# Antibody Contacts on Ribosome-Binding Factor A

The starting design is an antibody Fv modelled across a loop and nearby helices of bacterial ribosome-binding factor A. All structures and effects described here are computed rather than measured, with each effect based on how a structure prediction rates the interface.

Target sequence: MTHHRRERVESLLQQEIATIISRKVADPRVEGANIVAVSISADFHLARVYYSCIYDHRDLDALQKGLDHAKAFIRNELKKVIKLRILPELAFFYDPSIKRGDDVLDLLRSLAPKDE

Starting design: VH: EVQLQESGPSLVKPSQTLSLTCSVTGDSISRTGWSWIRKFPGNKLEYMGYIRLNGNTYYHPSLKSRISITRDTSKNQYYLQLNSVTTEDTATYYCARRDGDYWGQGTSVTVSS VL: DIVLTQSPATLSVTPGDSVSLSCRASQSDDIVVHWYQQKSHESPRLLIKYDDKLASGIPSRFSGSGSGTDFTLSINSVETEDFGMYFCQQFYGVFITFGGGTKLEIK

Predicted complex (target, then binder):
């Protein structure tokens, strides 16, 4: 019961954070961020947001700085769509297990609109 | 070297749709985001919006009902469509890379009957 | 939502002077700014990105500083090619806004 609730919240946060980053964050440094997973602390006060980069040559320091800069904005947007009494604080961590930005780029290209 | 070039009409009548094209060379438009900015008489700049790597768009709230930014990755072009123009839309229109490091030369558009 | 106030509106200087241009945001500690130069009949040129990073090809006499709501562009020993308009641009959440500009002119 409790770990199913945690997993459901983690999945929801992953989806909503990815949407906010891809649609609403103005800072250009976050372009190409891919949200891989979210892990909530046992007390639900911290959400560890693991991200990858869809470009091999992306400046990871810049990407981290952009995500950290947008952290408060992302959390405030989450409050609008997630009905939790206490929304966890966000912390962003690079996940090196997804190093193949080419594979992510190929996926994005296959999903990109062709209305151009 | 990355180069951007705006093209489109220099004169549009009120209530019509303004359509501009940005042609990009030296970079693929599918690799990052691309913007439209305009400069009004009196040297005021307005950030109109951008299209992201994944095709999602951002639009300035004051334009949201009238603006459309699209792209054609096969032509390496992206587009501005601004509906229902008025004389207040008279401006120089720029295309630019989202990072702000490359700009087109700008195209002057007058909205007048 | 965010208003960027640039001051002064006009700054008259002699080549060789050192100057500081101000950009103030109406709210929030979560903004970053770019600085642009625009000369007559030219496109904007990126000078400083993300508060204090010098853009590629820009002379080192330009520097950016500031945090929170107050940002400064400094030009150390103004040269004749530096006269023109200067704009700050901010990023905050979803919003992207330009300041009203500062005209740097010869005294």
């Amino acid at each position: 019961m409790t770990h199913h609730r945690r997993e459901r919240v983690e999945s929801l946060l992953q989806q909503e954070i990815a949407t906010i980053i891809s649609r609403k964050v103005a800072d250009p440094r976050v372009e190409g961020a891919n949200i891989v997973a979210v892990s909530i602390s046992a007390d639900f006060h911290l959400a560890r947001v693991y991200y990858s980069c869809i470009y091999d040559h992306r400046d990871l320091d810049a990407l981290q700085k952009g995500l950290d800069h947008a952290k408060a904005f992302i959390r405030n947007e989450l409050k609008k769509v997630i009905k939790l009494r206490i929304l966890p604080e966000l912390a962003f961590f690079y996940d090196p297990s997804i190093k193949r930005g080419d594979d992510v780029l190929d996926l994005l290209r296959s999903l990109a609109p062709k209305d151009e | 070297e990355v180069q951007l070039q705006e093209s489109g009409p220099s004169l549009v009548k009120p209530s019509q749709t303004l359509s501009l094209t940005c042609s990009v060379t030296g970079d693929s438009i599918s690799r990052t985001g691309w913007s439209w900015i305009r400069k009004f008489p009196g040297n005021k700049l307005e950030y109109m919006g951008y299209i992201r790597l994944n095709g999602n768009t951002y639009y300035h709230p004051s334009l949201k009902s009238r603006i459309s930014i699209t792209r054609d990755t096969s032509k390496n072009q992206y587009y501005l469509q601004l509906n229902s123009v008025t004389t207040e839309d008279t401006a120089t229109y720029y295309c630019a890379r989202r990072d702000g490091d490359y700009w087109g030369q700008g195209t002057s558009v007058t909205v007048s009957s | 939502d965010i208003v960027l106030t640039q001051s002064p509106a006009t700054l008259s200087v002699t080549p060789g002077d050192s100057v500081s241009l101000s950009c103030r945001a109406s709210q929030s500690d979560d903004i970053v700014v770019h600085w642009y130069q625009q000369k007559s009949h030219e496109s904007p040129r990126l000078l400083i990105k993300y508060d204090d990073k010098l853009a590629s090809g820009i002379p080192s006499r330009f520097s950016g500083s500031g945090s929170g709501t107050d940002f400064t562009l400094s030009i150390n020993s103004v040269e004749t090619e530096d006269f023109g308009m200067y704009f700050c641009q901010q990023f905050y959440g979803v919003f992207i806004t330009f300041g009203g500009g500062t005209k740097l002119e010869i005294k």

Numbering is sequential along each chain. Antibody residues are marked heavy-chain or light-chain, and all others belong to the target.

Heavy-chain Tyr50, Arg52, Asn56 and Arg98 hydrogen-bond to the target backbone between Ile21 and Ala26, and heavy-chain Arg98 also forms a salt bridge with Glu31. The light chain covers Lys24, the stretch from Ala26 to Arg29, and His69. Each variant is made from and compared with the baseline, the best design up to that point.

## Around the Ile21–Arg29 stretch

What does light-chain Y50K do in CDR-L2?

Predicted binding is greatly reduced. The tyrosine lies against Arg29, whereas the lysine variant cannot be placed reliably on the target. Exchanging an aromatic surface for a positive charge beside an arginine plausibly turns good packing into repulsion.

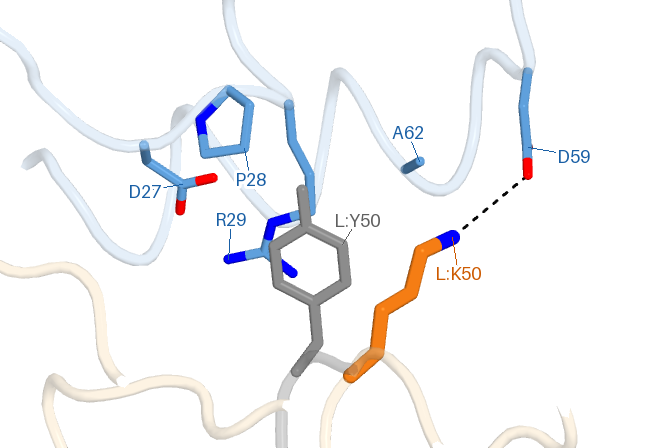
Light-chain Y50K is shown near Pro28 and Arg29, with the old side chain gray, the new one orange and target residues blue. Here and below, any dashes link polar atoms that lie close in one sampled model; the discussion ignores those that don't recur across predictions.

How does light-chain F91P fare in CDR-L3?

It comes out far behind in the prediction. The phenylalanine spans Ala26, Asp27 and Pro28, and no dependable binding arrangement emerges with proline. Proline removes the aromatic ring and may also distort the antibody loop.

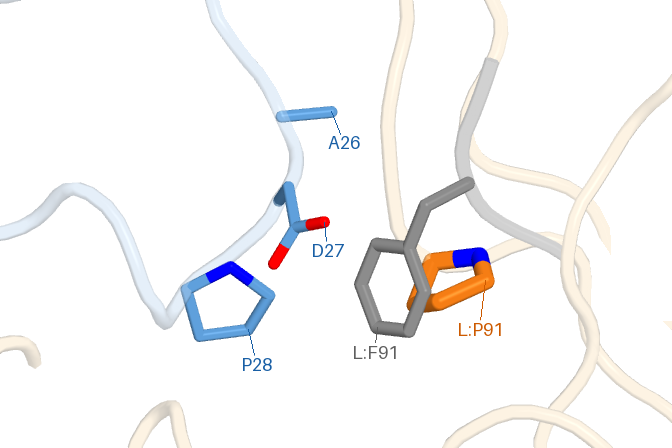
Light-chain F91P is overlaid on the baseline pose beside Ala26, Asp27 and Pro28.

What happens when heavy-chain R52S accompanies light-chain F91S?

The pair is computed to be strongly unfavorable. The arginine, in CDR-H2, rests against Ser22 and Arg23 and hydrogen-bonds to their backbone and that of Ile21 and Val25. Serines offer neither its reach nor the phenylalanine's surface, and the modelled complex becomes uncertain. Either substitution could be responsible.

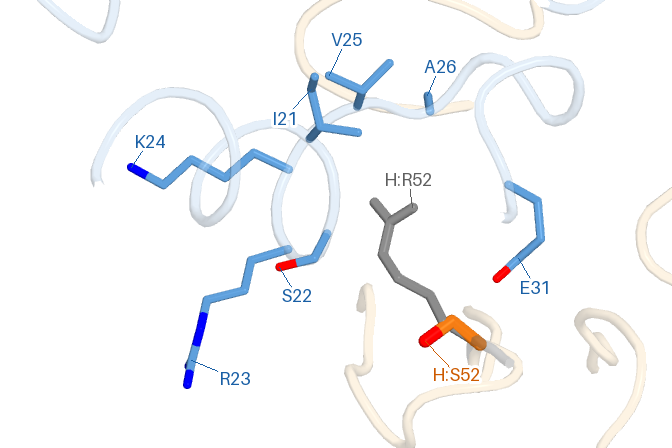
Heavy-chain R52S is overlaid on the baseline pose along Ile21 to Ala26.

What is the effect of heavy-chain R52F?

It is expected to hurt. The new ring leans on Glu31, the arginine's backbone hydrogen bonds disappear, and heavy-chain Asn56 stops packing against Arg23. Exposed backbone probably needs polar partners here, and a phenyl ring cannot serve as one.

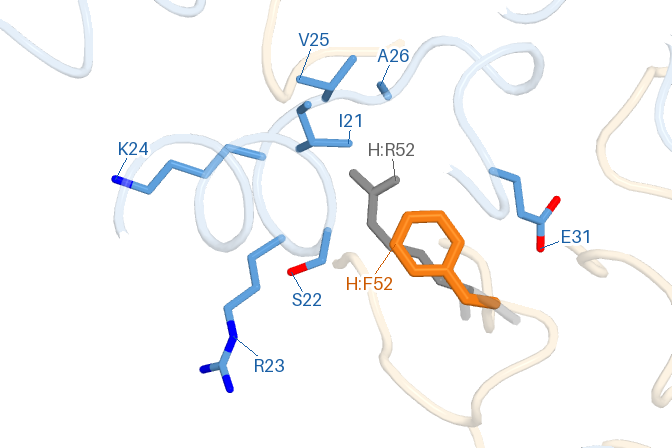
Heavy-chain R52F appears with Ser22, Arg23, Val25 and Glu31.

How does heavy-chain G33P with light-chain Y50Q compare?

This variant is predicted to be highly deleterious, and its placement is unresolved. In the baseline, the CDR-H1 glycine grazes Glu31 and the tyrosine supports Arg29. Proline may strain its loop and glutamine may pack less well than a ring, but their effects cannot be separated.

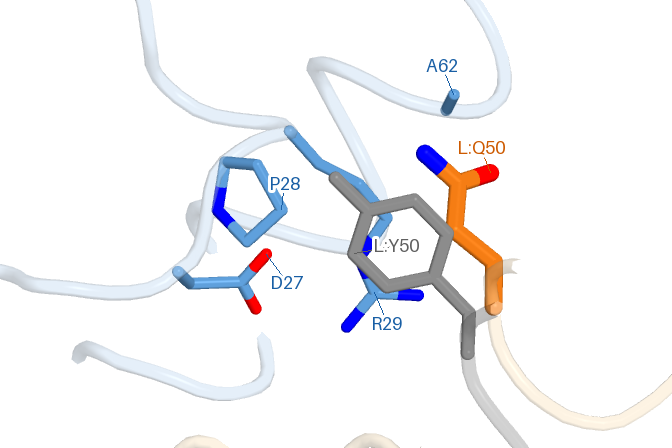
Light-chain Y50Q is drawn beside Asp27, Pro28 and Arg29.

## The Glu31 loop and the His69–Phe73 helix

What follows from heavy-chain L53Y with light-chain V94S?

Predicted binding is improved, and both substitutions enter the baseline. In CDR-H2, tyrosine retains leucine's packing against Glu31 but gives up a backbone hydrogen bond to it and the contact with Tyr55. In CDR-L3, valine's packing against Lys24 gives way to glancing serine contacts with Lys24, Ala26 and Phe73. These contacts do not explain the gain.

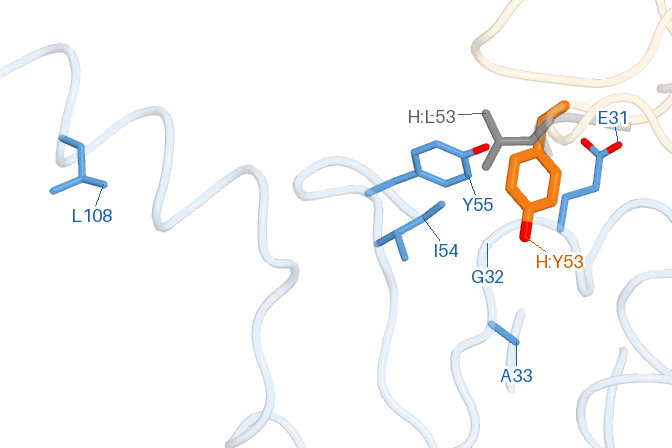
Heavy-chain L53Y is shown among Glu31, Gly32, Ile54 and Tyr55.

What does light-chain V32L do in CDR-L1?

It is computed to be unfavorable. Leucine keeps valine's contact with His69 and also reaches Asp27, while light-chain Phe91 loses its own contact with Asp27. The extra hydrocarbon may displace a useful neighbor while offering little to a charged patch.

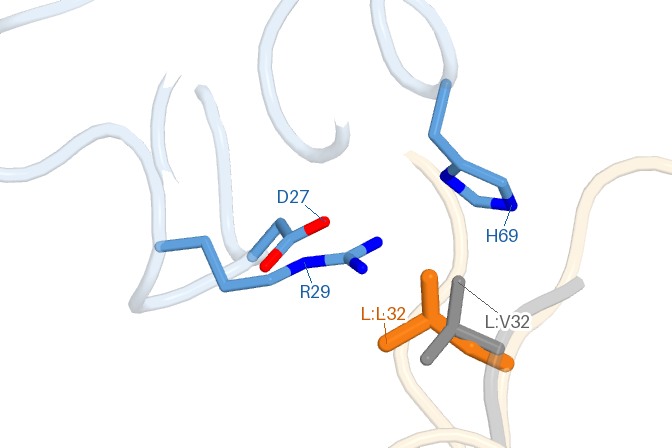
Light-chain V32L is drawn with Asp27, Arg29 and His69.

How does the design respond to light-chain G93I in CDR-L3?

Predicted binding is sharply reduced. The glycine makes a backbone-to-backbone hydrogen bond with Ala26, and the isoleucine variant finds no convincing fit. A side chain that branches so close to the backbone may disfavor the loop shape this bond requires.

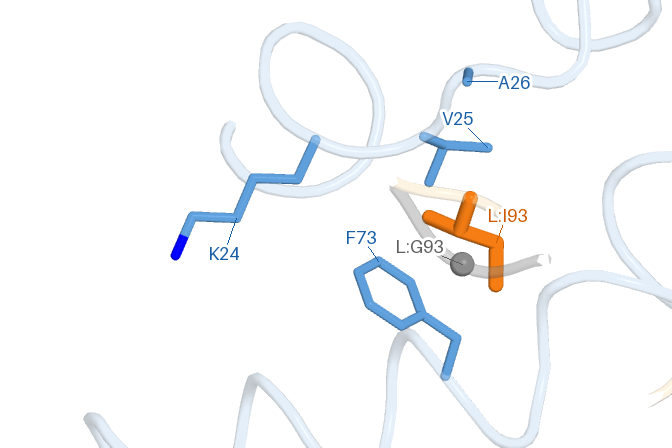
Light-chain G93I appears near Lys24, Val25, Ala26 and Phe73.

What comes of light-chain S94N?

It is expected to hurt considerably. Asparagine settles against Phe73, which serine only brushes. Across the interface, heavy-chain Tyr53 gains a backbone hydrogen bond to Glu31 and packing against Tyr55. However, heavy-chain Thr32 loses its bond to Glu31, heavy-chain Asn56 its bond to the Ser22 backbone, and heavy-chain Arg52 its packing against Arg23. The larger side chain may shift how the whole antibody sits.

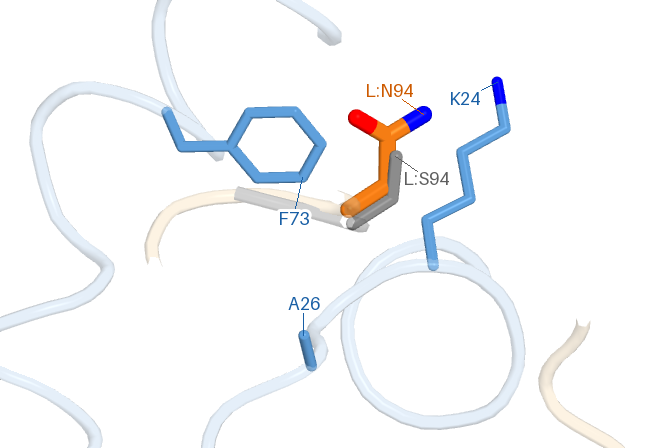
Light-chain S94N is shown beside Lys24, Ala26 and Phe73.

Where does light-chain V32E/F91P stand?

It falls far behind in the prediction. The valine against His69 and the phenylalanine across Ala26 to Pro28 are both replaced, leaving no trustworthy model of the complex. Because the proline alone is computed to be so damaging, this variant says little about the glutamate.

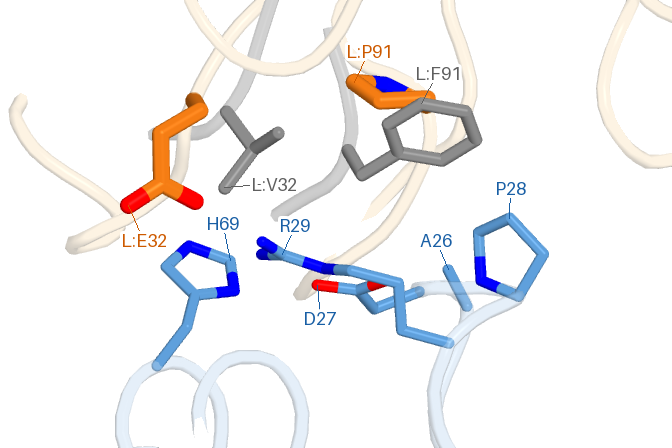
Light-chain V32E/F91P is overlaid on the baseline pose near Ala26 to Arg29 and His69.

What about heavy-chain Y58L with light-chain V32E/F95S?

The combination is predicted to be beneficial, and all three substitutions are carried forward. The glutamate preserves the His69 contact and adds a salt bridge to Arg29, despite lying near the negative Asp27. The CDR-H2 leucine meets Lys24, where tyrosine has no consistent contact, and the CDR-L3 serine skims Ala26 as phenylalanine does.

Light-chain Phe91 trades Ala26 for His69, and light-chain Tyr92 gains packing and a hydrogen bond at Phe73. Heavy-chain Arg98 loses its bond to Val25, and light-chain Tyr50 a contact with Pro28. The salt bridge is a plausible contributor, but no single substitution can take the credit.

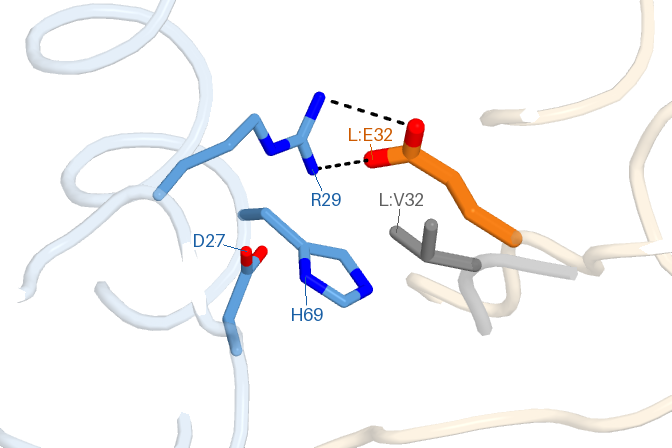
Light-chain V32E is shown with Asp27, Arg29 and His69.

## The Ser22–Glu31 segment and its neighbors

How does heavy-chain R98Y fare with light-chain Y50D/G93D?

The set is computed to be very unfavorable and yields no well-defined pose. It alters the CDR-H3 arginine that holds Ala26 and Pro28, the tyrosine against Arg29, and the glycine bonded to Ala26. Removing a positive charge and adding two negative ones may suit a surface bearing Asp27 and Glu31 poorly, though the individual effects are unknown.

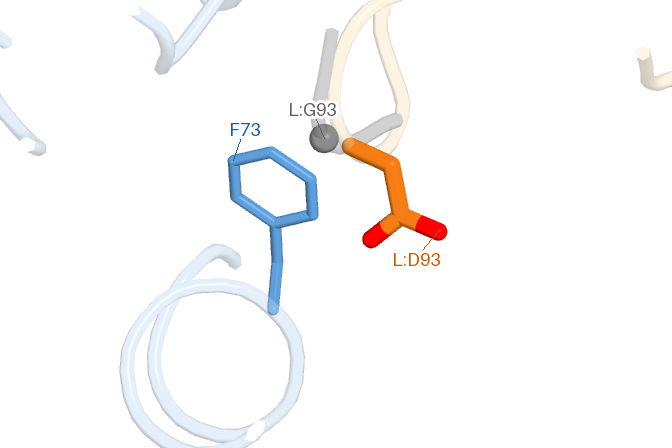
Light-chain G93D is drawn near Phe73.

What is the effect of heavy-chain R52N?

It comes out ahead in the prediction and joins the baseline. The arginine packs against Ser22 and Arg23 and bonds to the backbone of Ser22 and Val25, whereas asparagine only grazes Ser22 and Glu31. Other residues gain, however: heavy-chain Asn54 and Asn56 form hydrogen bonds to Ser22, and heavy-chain Arg98 recovers its bond to the Val25 backbone. A compact polar residue may let these groups approach in a way that bulky arginine and phenylalanine do not.

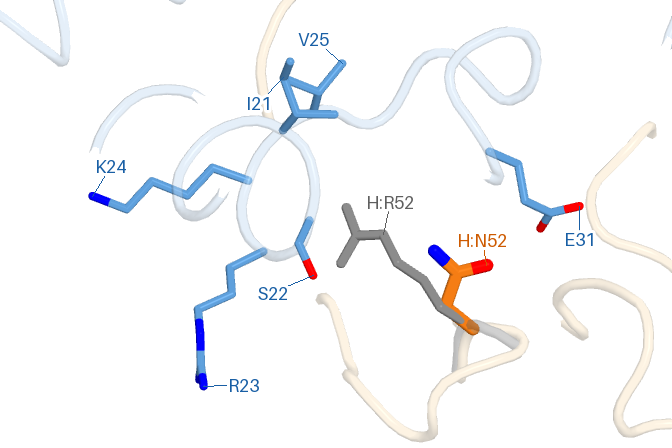
Heavy-chain R52N appears with Ser22, Arg23, Val25 and Glu31.

What does heavy-chain Y53S/R98Y do?

Predicted binding is reduced. The serine hydrogen-bonds to Glu31 but lacks the former ring's packing against Glu31, Gly32 and Ile54. The new tyrosine still engages Ala26 and Pro28, without arginine's Glu31 salt bridge or its bonds to the Val25 and Asp27 backbone. CDR-H2 gains contacts at Ser22 and Arg23, while CDR-H1 loses hydrogen bonds to Glu31 and Tyr55. The cost probably lies in the disrupted network around Glu31, which both substitutions affect.

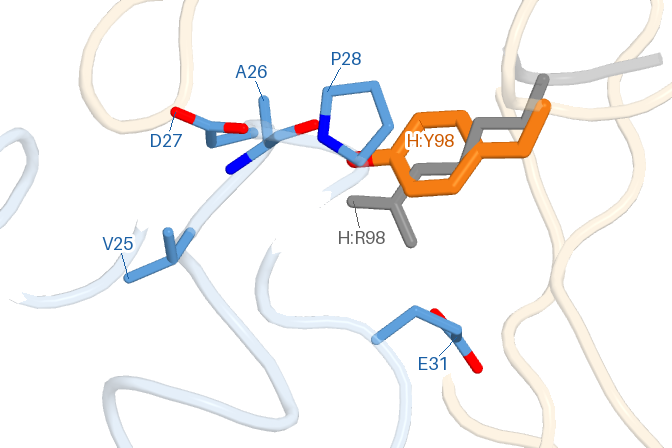
Heavy-chain R98Y is shown beside Val25 to Pro28 and Glu31.

How does heavy-chain Y53R with light-chain G93K compare?

Predicted binding is essentially unchanged, so the baseline stays. Arginine covers the same residues as the tyrosine and adds hydrogen bonds to Glu31 and the Ala33 backbone. Lysine keeps the backbone bond with Ala26 and reaches Phe73, so glycine is not indispensable there. Further gains at Ser22 and Arg23 may be offset by losses: heavy-chain Thr32 gives up its bond to Glu31, light-chain Phe91 its contact with His69, and light-chain Tyr92 its bond to Phe73.

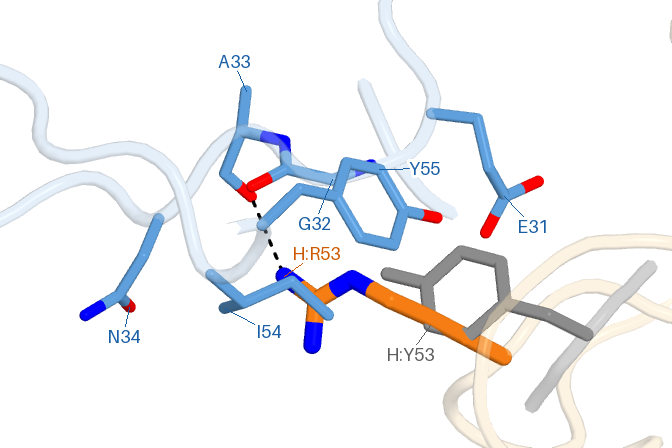
Heavy-chain Y53R is drawn among Glu31, Gly32, Ala33 and Ile54.

What happens when heavy-chain R98Y is paired with light-chain S94K?

The pair is predicted to be strongly deleterious. Tyrosine rests against Pro28 and Glu31 but replaces neither the arginine's hydrogen bonds nor its salt bridge. Lysine, like serine, bonds to the Lys24 backbone, but it also brings a positive side chain against that positive residue. Light-chain Phe91 loses contact with His69. Both substitutions may contribute.

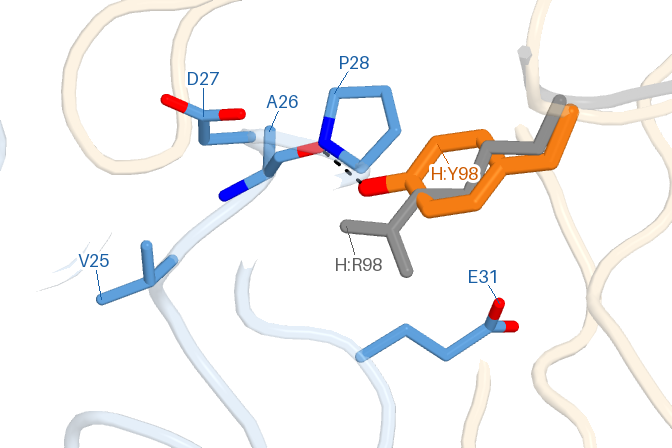
Heavy-chain R98Y appears near Val25, Ala26, Asp27, Pro28 and Glu31.

Where does heavy-chain G33N/N56H with light-chain E32Y stand?

It is expected to hurt substantially and is not kept. The new asparagine engages Glu31 in place of glycine's backbone bond, and the histidine bonds to Ser22 and Arg23 while heavy-chain Asn52 takes over the Ser22 backbone. The tyrosine lies against Arg29 and His69 but cannot form glutamate's salt bridge. Heavy-chain Arg98 also loses its Pro28 packing and Glu31 salt bridge. Losing both charge pairs may outweigh the new contacts.

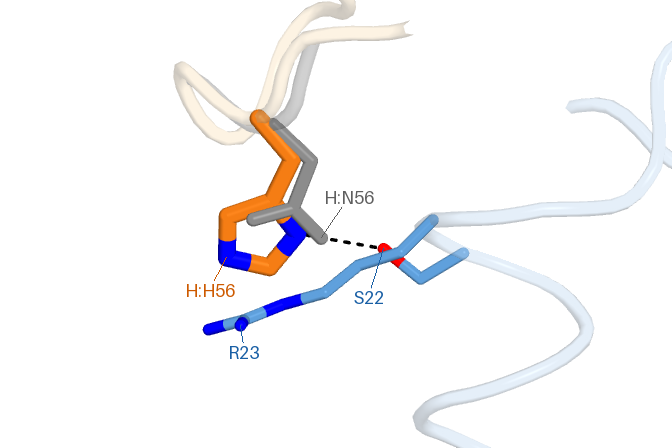
Heavy-chain N56H is shown beside Ser22 and Arg23, with the baseline antibody overlaid on the variant's pose.

## The whole interface

The best design carries heavy-chain R52N/L53Y/Y58L and light-chain V32E/V94S/F95S, and its predicted binding is greatly improved over the start.

Final design: VH: EVQLQESGPSLVKPSQTLSLTCSVTGDSISRTGWSWIRKFPGNKLEYMGYINYNGNTLYHPSLKSRISITRDTSKNQYYLQLNSVTTEDTATYYCARRDGDYWGQGTSVTVSS VL: DIVLTQSPATLSVTPGDSVSLSCRASQSDDIEVHWYQQKSHESPRLLIKYDDKLASGIPSRFSGSGSGTDFTLSINSVETEDFGMYFCQQFYGSSITFGGGTKLEIK

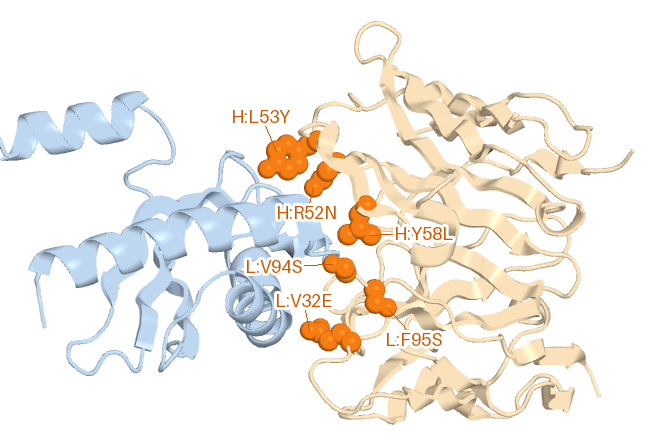
The final complex is shown with the target pale blue, the antibody pale orange and side chains that differ from the start as orange spheres.

The predictions favor a binder that satisfies the target's exposed backbone from Ser22 to Asp27 and pairs with the charges beside it. Heavy-chain Arg98 does both, bonding to the backbone and forming a salt bridge with Glu31, which heavy-chain Thr32 and Gly33 also hold. Light-chain Glu32 supplies the opposite charge for Arg29, although its benefit is seen only in combination.

Around this polar core, the favored design has aromatic rings at light-chain positions 50, 91 and 92, covering Arg29, Asp27, His69 and Phe73. It places a large side chain at heavy-chain position 53 against Glu31, Gly32 and Ile54, and heavy-chain Leu58 against Lys24. Compact polar residues suit heavy-chain positions 52, 54 and 56 near Ser22, and serine suits light-chain position 94.

On the light chain, the predictions argue against lysine at position 50, proline at 91, leucine at 32, isoleucine at 93 and asparagine at 94. On the heavy chain, they disfavor phenylalanine at 52 and every tested combination with tyrosine at 98. In these models, new packing tends not to pay when it costs the surrounding hydrogen bonds and salt bridges.